# Designing a minibinder against RlpA

The starting design was a 93-residue helical minibinder that lay with two of its helices against the probable endolytic peptidoglycan transglycosylase RlpA from Cyanophyceae.

Target sequence: MAAHGLGETRQTFNGTASWYGPYFHGRQTATGETFNQHDLTAAHKTLPFGTYLKVRNQLNGKSVVVRINDRGPYIGDRSLDLSYAAAQCLGGDRVGLIPYQATILAPGVPQAWQSDVVATLP

Starting binder: MDEFVRIVKKDLKEILRLEKEKGVKNVKRPIEELRNFLYFRVEYYKRKGKSKEKQRKNMEELLKKVEELLENGDVRMLISLEKFIKKYLKLFQ

Predicted structure:
């Protein structure tokens, strides 16, 4: 829902996602907000808080938009921890880990930026 | 090797490495992350019934031990962490 008015940037990355279990529900995230497993949120080690990602499960093509509101994960093969609701949107109930592609979303992204994989050219 | 077993083995080895490098206080969150993974694998296998019973039982045993470590959280349990991890690596060989 909070992704209204956001467009896809050229910034994409791949990784392996896991998701939070019930043990974390109701605890505070790194931003101080209360973690709600039903919100579409995620943890990342370094992305700015408030960053929106479009996350695509590479096994089934399903996507979800999440907001970064926490830090982690801290076990080395994982690079994204999803809320339970986000993992369900991606069909994560079979595996426990999801190979994903993520695209950073931003407000007011021009259409040309969305398709230009050479945005790093001077 | 089963992909879930490979992941659990790698997670356990990473926890052991972190304990040796940075001390027992730095492994609580990695152990909680392993618990999350095991919880969802157990729930997945429960929905599959008898076709995944062996995998379910193995994951349930490891989950129970990981939960015991987290609940008892004292230094004696963490001192024996290497023994628990080596035992559970053998279960997944």
């Amino acid at each position: 829902m909070a992704a209204h008015g956001l467009g896809e940037t050229r910034q994409t990355f791949n990784g392996t996602a896991s998701w939070y279990g019930p043990y974390f529900h109701g605890r505070q995230t790194a931003t101080g907000e209360t973690f709600n497993q039903h919100d579409l949120t995620a943890a990342h080690k370094t992305l700015p808080f408030g960053t929106y990602l479009k996350v695509r499960n590479q096994l089934n093509g399903k996507s979800v938009v999440v907001r970064i509101n926490d830090r982690g994960p801290y076990i080395g093969d994982r690079s994204l921890d999803l809320s339970y609701a986000a993992a369900q949107c991606l069909g994560g109930d079979r595996v426990g880990l999801i190979p994903y592609q993520a695209t950073i979303l931003a407000p007011g992204v021009p259409q040309a930026w969305q398709s230009d994989v050479v945005a790093t050219l001077p | 090797m089963d992909e879930f077993v490979r992941i659990v083995k790698k997670d356990l080895k990473e926890i052991l490495r972190l304990e040796k490098e940075k001390g027992v206080k730095n492994v609580k969150r990695p152990i909680e992350e392993l618990r999350n993974f095991l919880y969802f694998r157990v729930e997945y296998y429960k929905r599959k019934g008898k076709s995944k019973e062996k995998q379910r039982k193995n994951m349930e045993e490891l989950l129970k031990k990981v939960e015991e470590l987290l609940e008892n959280g004292d230094v004696r349990m963490l001192i024996s962490l290497e023994k628990f991890i080596k035992k559970y690596l053998k279960l997944f060989q």

Helix 2 supplied most of the interface. Its F40 rested against target W19, Y20, G21 and Y84, its F37 against target G96 and L97, and its E33 hydrogen-bonded to the backbone of target Y74 and I75. Helix 1 added nonpolar contacts and salt bridges to target D77 and R78, while E67 in helix 3 hydrogen-bonded to target Y23.

All structures and binding effects described here were computed, not measured. Each mutant carried changes to the binder and was compared with the template, the best design up to that point.

## N36S+R41K

The predicted effect of N36S+R41K was strongly positive. In helix 2, serine kept the hydrogen bond to the backbone of target G21 but gave up asparagine's packing on target Y20. Arginine had bonded to the backbone of target V95; lysine reached that of G96 too, though it no longer packed on V95. Its compact charged tip may suit the loop's carbonyls. Binder R29 also gained contact with target F24 and a salt bridge to target D70. Neither change could be credited alone, and both entered the template.

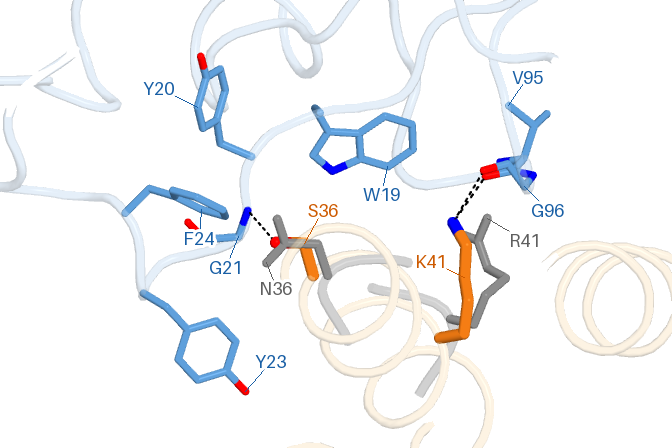
N36S+R41K near target Y20, G21, V95 and G96, with old side chains gray, new ones orange and target residues blue. Each close-up shows one of several predicted models, with close polar atoms joined by dashes; the description keeps to bonds found in a majority of the models.

## S36F+F37W

S36F+F37W had a strongly negative predicted effect, and no reliable binding pose emerged. Phenylalanine lacks the hydroxyl that serine could offer target G21, and tryptophan is larger than the ring that had fitted against target G96 and L97. Crowding so close to the target backbone was a plausible cause.

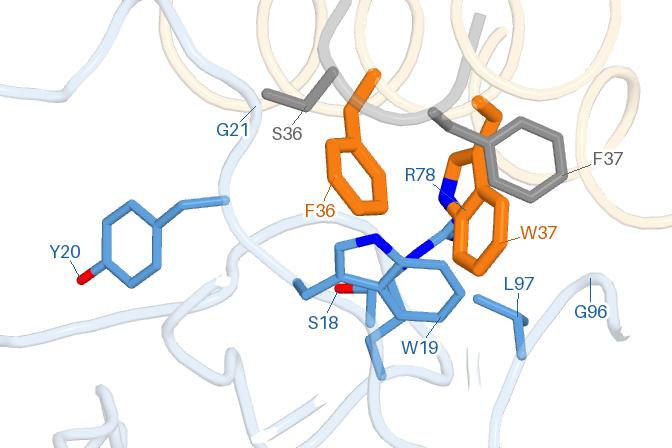
S36F+F37W laid onto the template's pose, near target Y20, G21, G96 and L97.

## Y39R+E68D

For Y39R+E68D, the predicted effect was very negative, leaving the binder's placement uncertain. Y39 had packed on target P22 and Y23, ring-shaped neighbors that suit an aromatic partner. E68 in helix 3 had no steady target contact, so the lost ring was the likelier explanation.

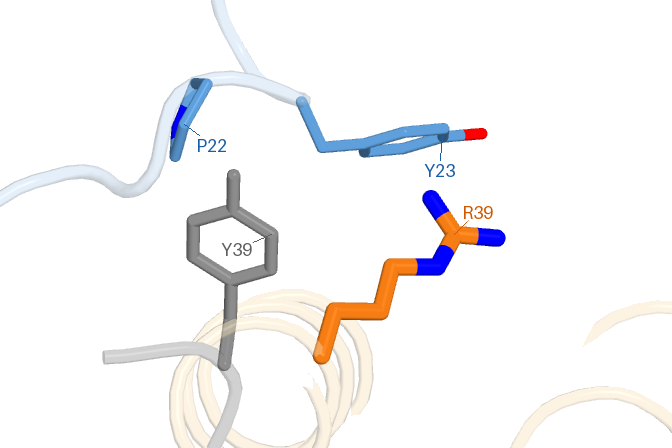
Y39R beside target P22 and Y23.

## L34N+F40M

A large negative effect was predicted for L34N+F40M, with no dependable pose. Flexible methionine may have been a poor substitute for the flat F40 ring among target W19, Y20, G21 and Y84. L34 only grazed target I75, but a polar replacement could have unsettled the binder's own packing.

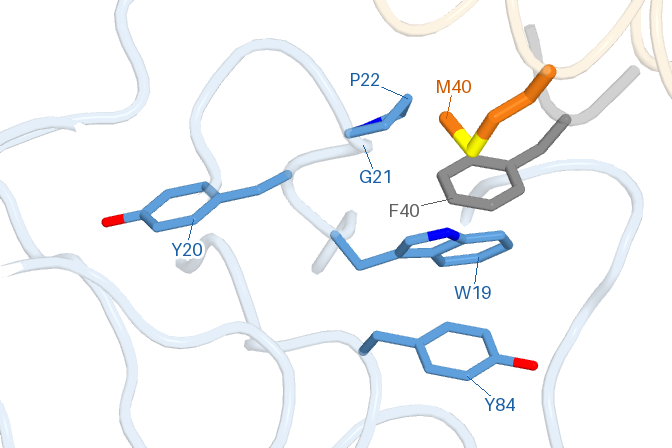
F40M among target W19, Y20, G21 and Y84.

## L34Q+K41E

With L34Q+K41E, the predicted effect was negative. Glutamine brushed target I75 as leucine had. Glutamate packed on target V95 but lost lysine's bonds to the V95 and G96 backbone, as expected of a carboxylate, which cannot donate hydrogen bonds to carbonyls. Binder F4 also lost contact with target V95.

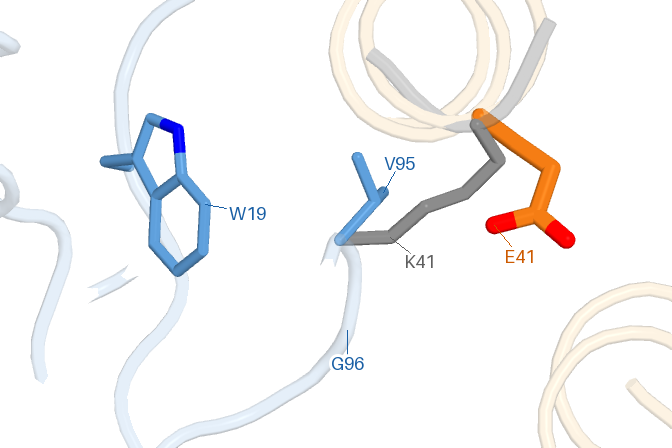
K41E beside target V95 and G96.

## D11L+F40K

The predicted effect of D11L+F40K was sharply negative, and the complex could not be modelled with confidence. Leucine removed the helix 1 charge that had paired with target R78, while lysine brought a charge to the aromatic patch around target W19. Either could have been costly.

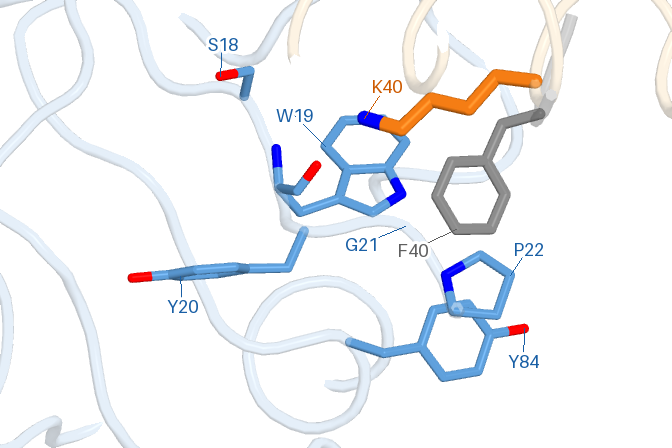
D11L+F40K's position 40 laid onto the template's pose, near target W19, Y20 and Y84.

## R29V+F40L

R29V+F40L gave a large negative predicted effect and no trustworthy pose. Valine offered neither arginine's reach to target F24 and Y74 nor its charge for target D70. Leucine kept position 40 nonpolar but lacked the broad face of a ring.

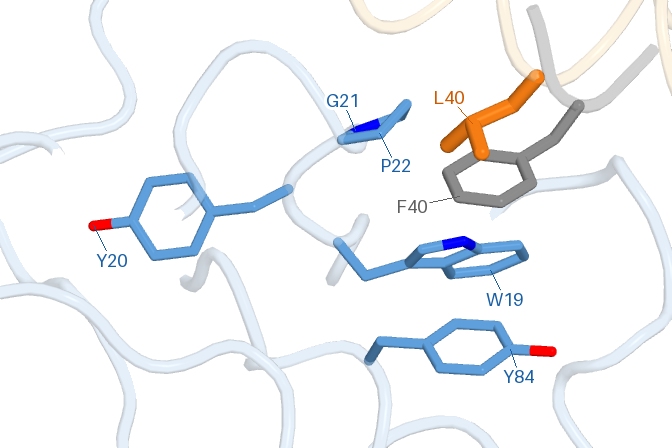
F40L among target W19, Y20, G21 and Y84.

## E14T+E43D

For E14T+E43D, the predicted effect was positive. E14 in helix 1 had scarcely reached target G76. Threonine hydrogen-bonded to that residue's backbone and packed on target I75, a natural use of its hydroxyl and methyl groups. Binder E32 gained contact with target F24, and binder R29 no longer lay close to the like charge of target R27. Position 43 had no steady target contact in either form, making T14 the likelier contributor. Both changes were carried forward.

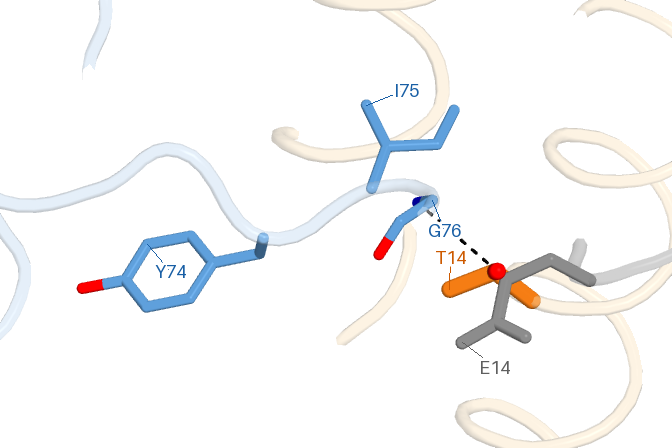
E14T beside target I75 and G76.

## D11M+R35T

A strongly negative effect was predicted for D11M+R35T. Methionine still packed on target I75 but lost the salt bridge to target R78, which paired with binder E33 instead. Threonine removed a like charge near target R27, yet only skimmed target Y23, where arginine had packed. Binder T14 lost its bond to target G76, and binder Y39 left target Y23. New contacts with that tyrosine from binder E32 and L70 apparently did not compensate.

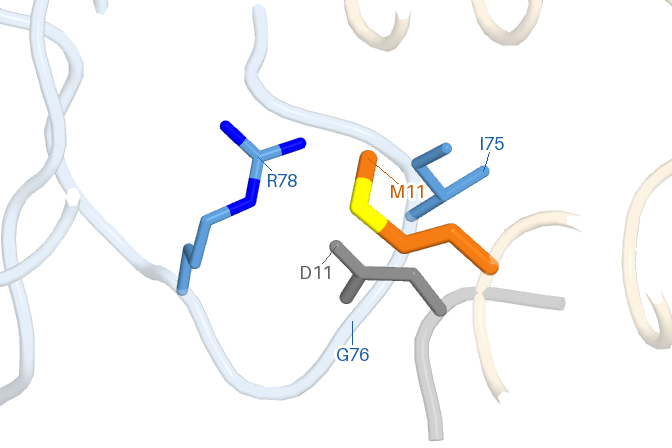
D11M near target I75 and R78.

## M77N+L78A

M77N+L78A had a positive predicted effect. Neither binder position, 77 in a loop or 78 in helix 4, made steady contact with the target before or after, so the contacts did not explain the gain. Both changes joined the template.

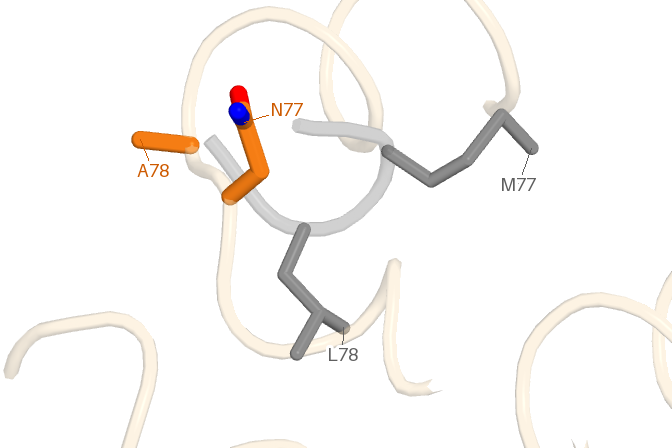
M77N+L78A, with the old binder laid onto the new pose and no target residue close enough to draw.

## E33D+L63V

The predicted effect of E33D+L63V was heavily negative, with no convincing pose. Aspartate kept the charge but, being one carbon shorter, may have fallen short of the backbone of target Y74 and I75. L63 in helix 3 had only marginal contact with target Y23, though shrinking it could have disturbed the fold.

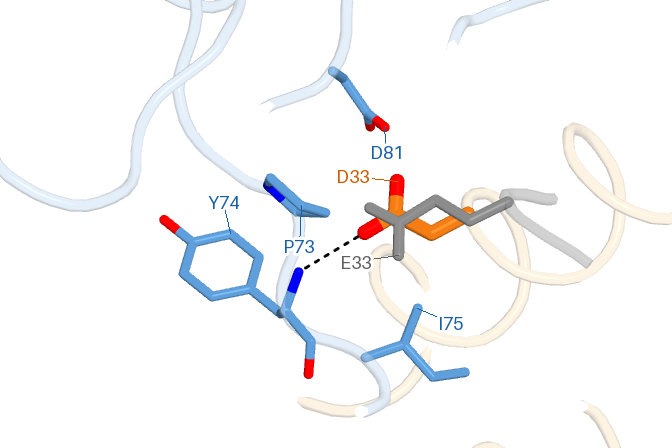
E33D near target Y74, I75 and D81.

## E32Q+F40G

With E32Q+F40G, the predicted effect was strongly negative and the binding geometry unresolved. Glutamine removed the charge that had paired with target R27. Glycine removed the whole ring facing target W19 and Y84, and also tends to weaken helices.

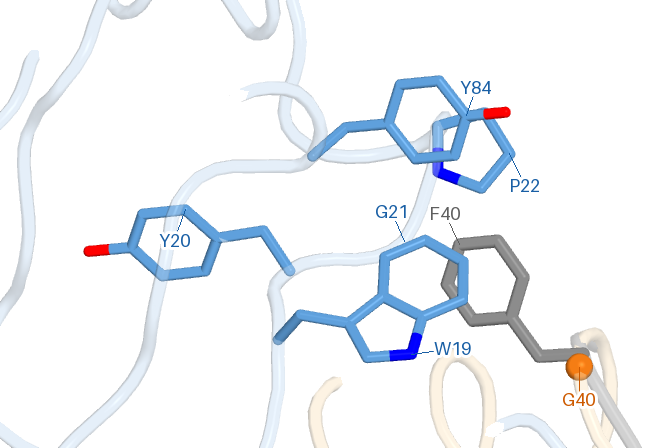
F40G opposite target W19, Y20, G21 and Y84.

## F37L+K41E

A large negative effect was predicted for F37L+K41E, which could not be placed reliably. Both changes faced target G96: leucine offered less surface than phenylalanine, and glutamate removed a hydrogen-bond donor. K41E had retained a pose alongside L34Q, which suggested that losing the F37 ring added to the cost.

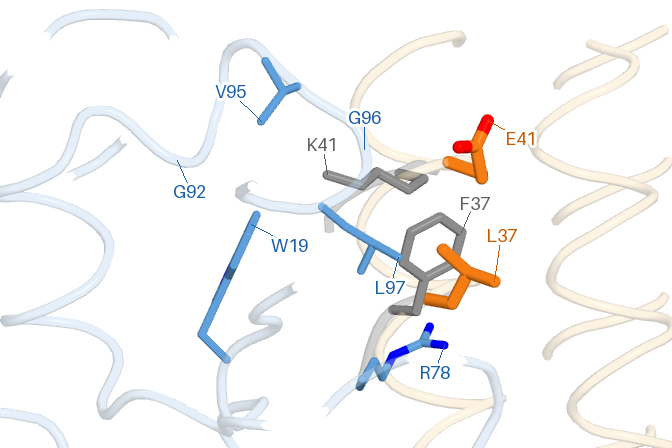
F37L+K41E laid onto the template's pose, near target V95, G96 and L97.

## E32S+R35K

For E32S+R35K, the predicted effect was very negative, and no clear pose was found. Serine was too short and uncharged to replace glutamate against target F24 and R27. Lysine kept the positive charge near target R27 but lacked arginine's flat end, which may have suited target Y23.

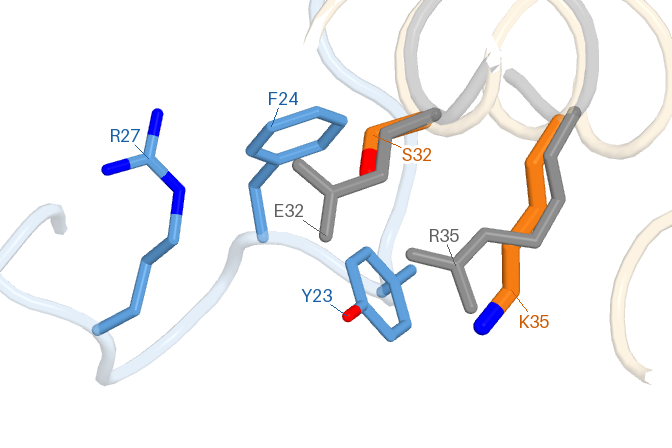
E32S+R35K near target Y23, F24 and R27.

## E33M+L63I

E33M+L63I produced a strongly negative predicted effect and an uncertain pose. Methionine removed a like charge near target D81, but also the carboxylate available to the backbone of target Y74 and I75. Together with E33D, this suggested a need for both length and polarity, although position 63 changed in both mutants.

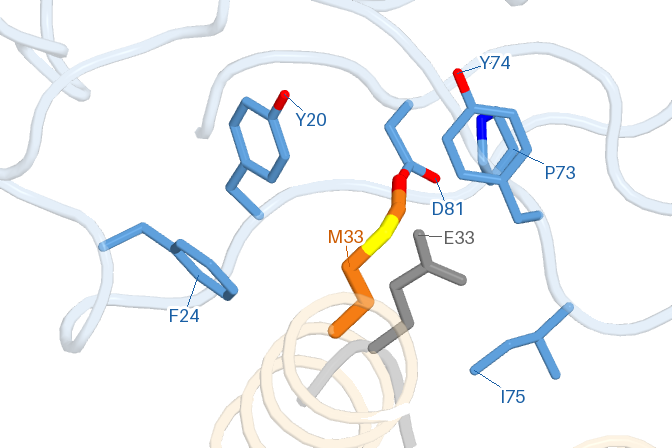
E33M near target Y74, I75 and D81.

## E32L+E67F

The predicted effect of E32L+E67F was strongly negative. Leucine still packed on target F24 but lost the salt bridge to target R27, and phenylalanine traded the hydrogen bond to target Y23 for packing. Binder R29 gained a salt bridge to target D81, while binder K41 lost its bond to target V95. Nonpolar contact seemed a poor exchange for these polar pairings.

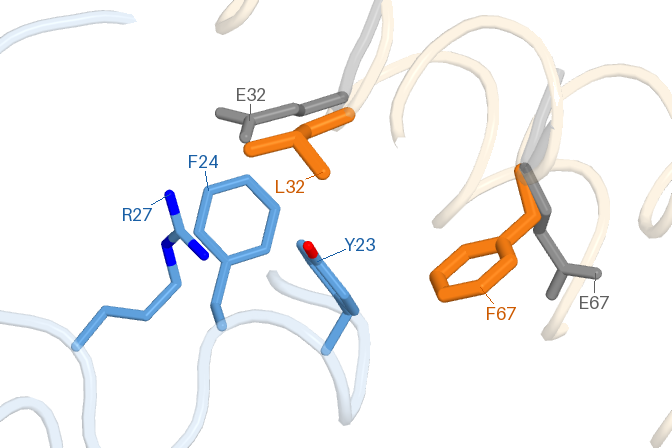
E32L+E67F near target Y23, F24 and R27.

## What the predictions favored

The best design carried E14T+N36S+R41K+E43D+M77N+L78A. Relative to the start, the predicted effect was strongly positive, and the interface was modelled with confidence.

Final binder: MDEFVRIVKKDLKTILRLEKEKGVKNVKRPIEELRSFLYFKVDYYKRKGKSKEKQRKNMEELLKKVEELLENGDVRNAISLEKFIKKYLKLFQ

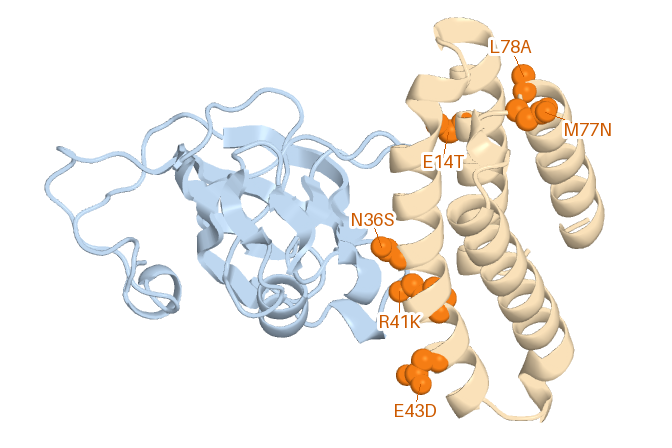
The final complex, with the target pale blue, the binder pale orange and side chains that differ from the start as orange spheres.

Because changes came in pairs, each positional preference remained an inference. The predictions favored aromatic binder residues along helix 2: F37 against target G96 and L97, Y39 against target P22 and Y23, and F40 at the patch around target W19. Every mutant that replaced one of these fared much worse.

Exposed target backbone was best met by polar side chains of suitable length: small hydroxyl-bearing T14 and S36 for target G76 and G21, the longer E33 for target Y74 and I75, and K41 for target V95 and G96. Around these, the predictions favored keeping binder D11, R29 and E32 paired with target R78, D70 and R27, and binder R35 and E67 against target Y23. They argued against bulky rings at position 36, an acid at 41, a shorter or nonpolar residue at 33, and trading salt bridges for nonpolar contact.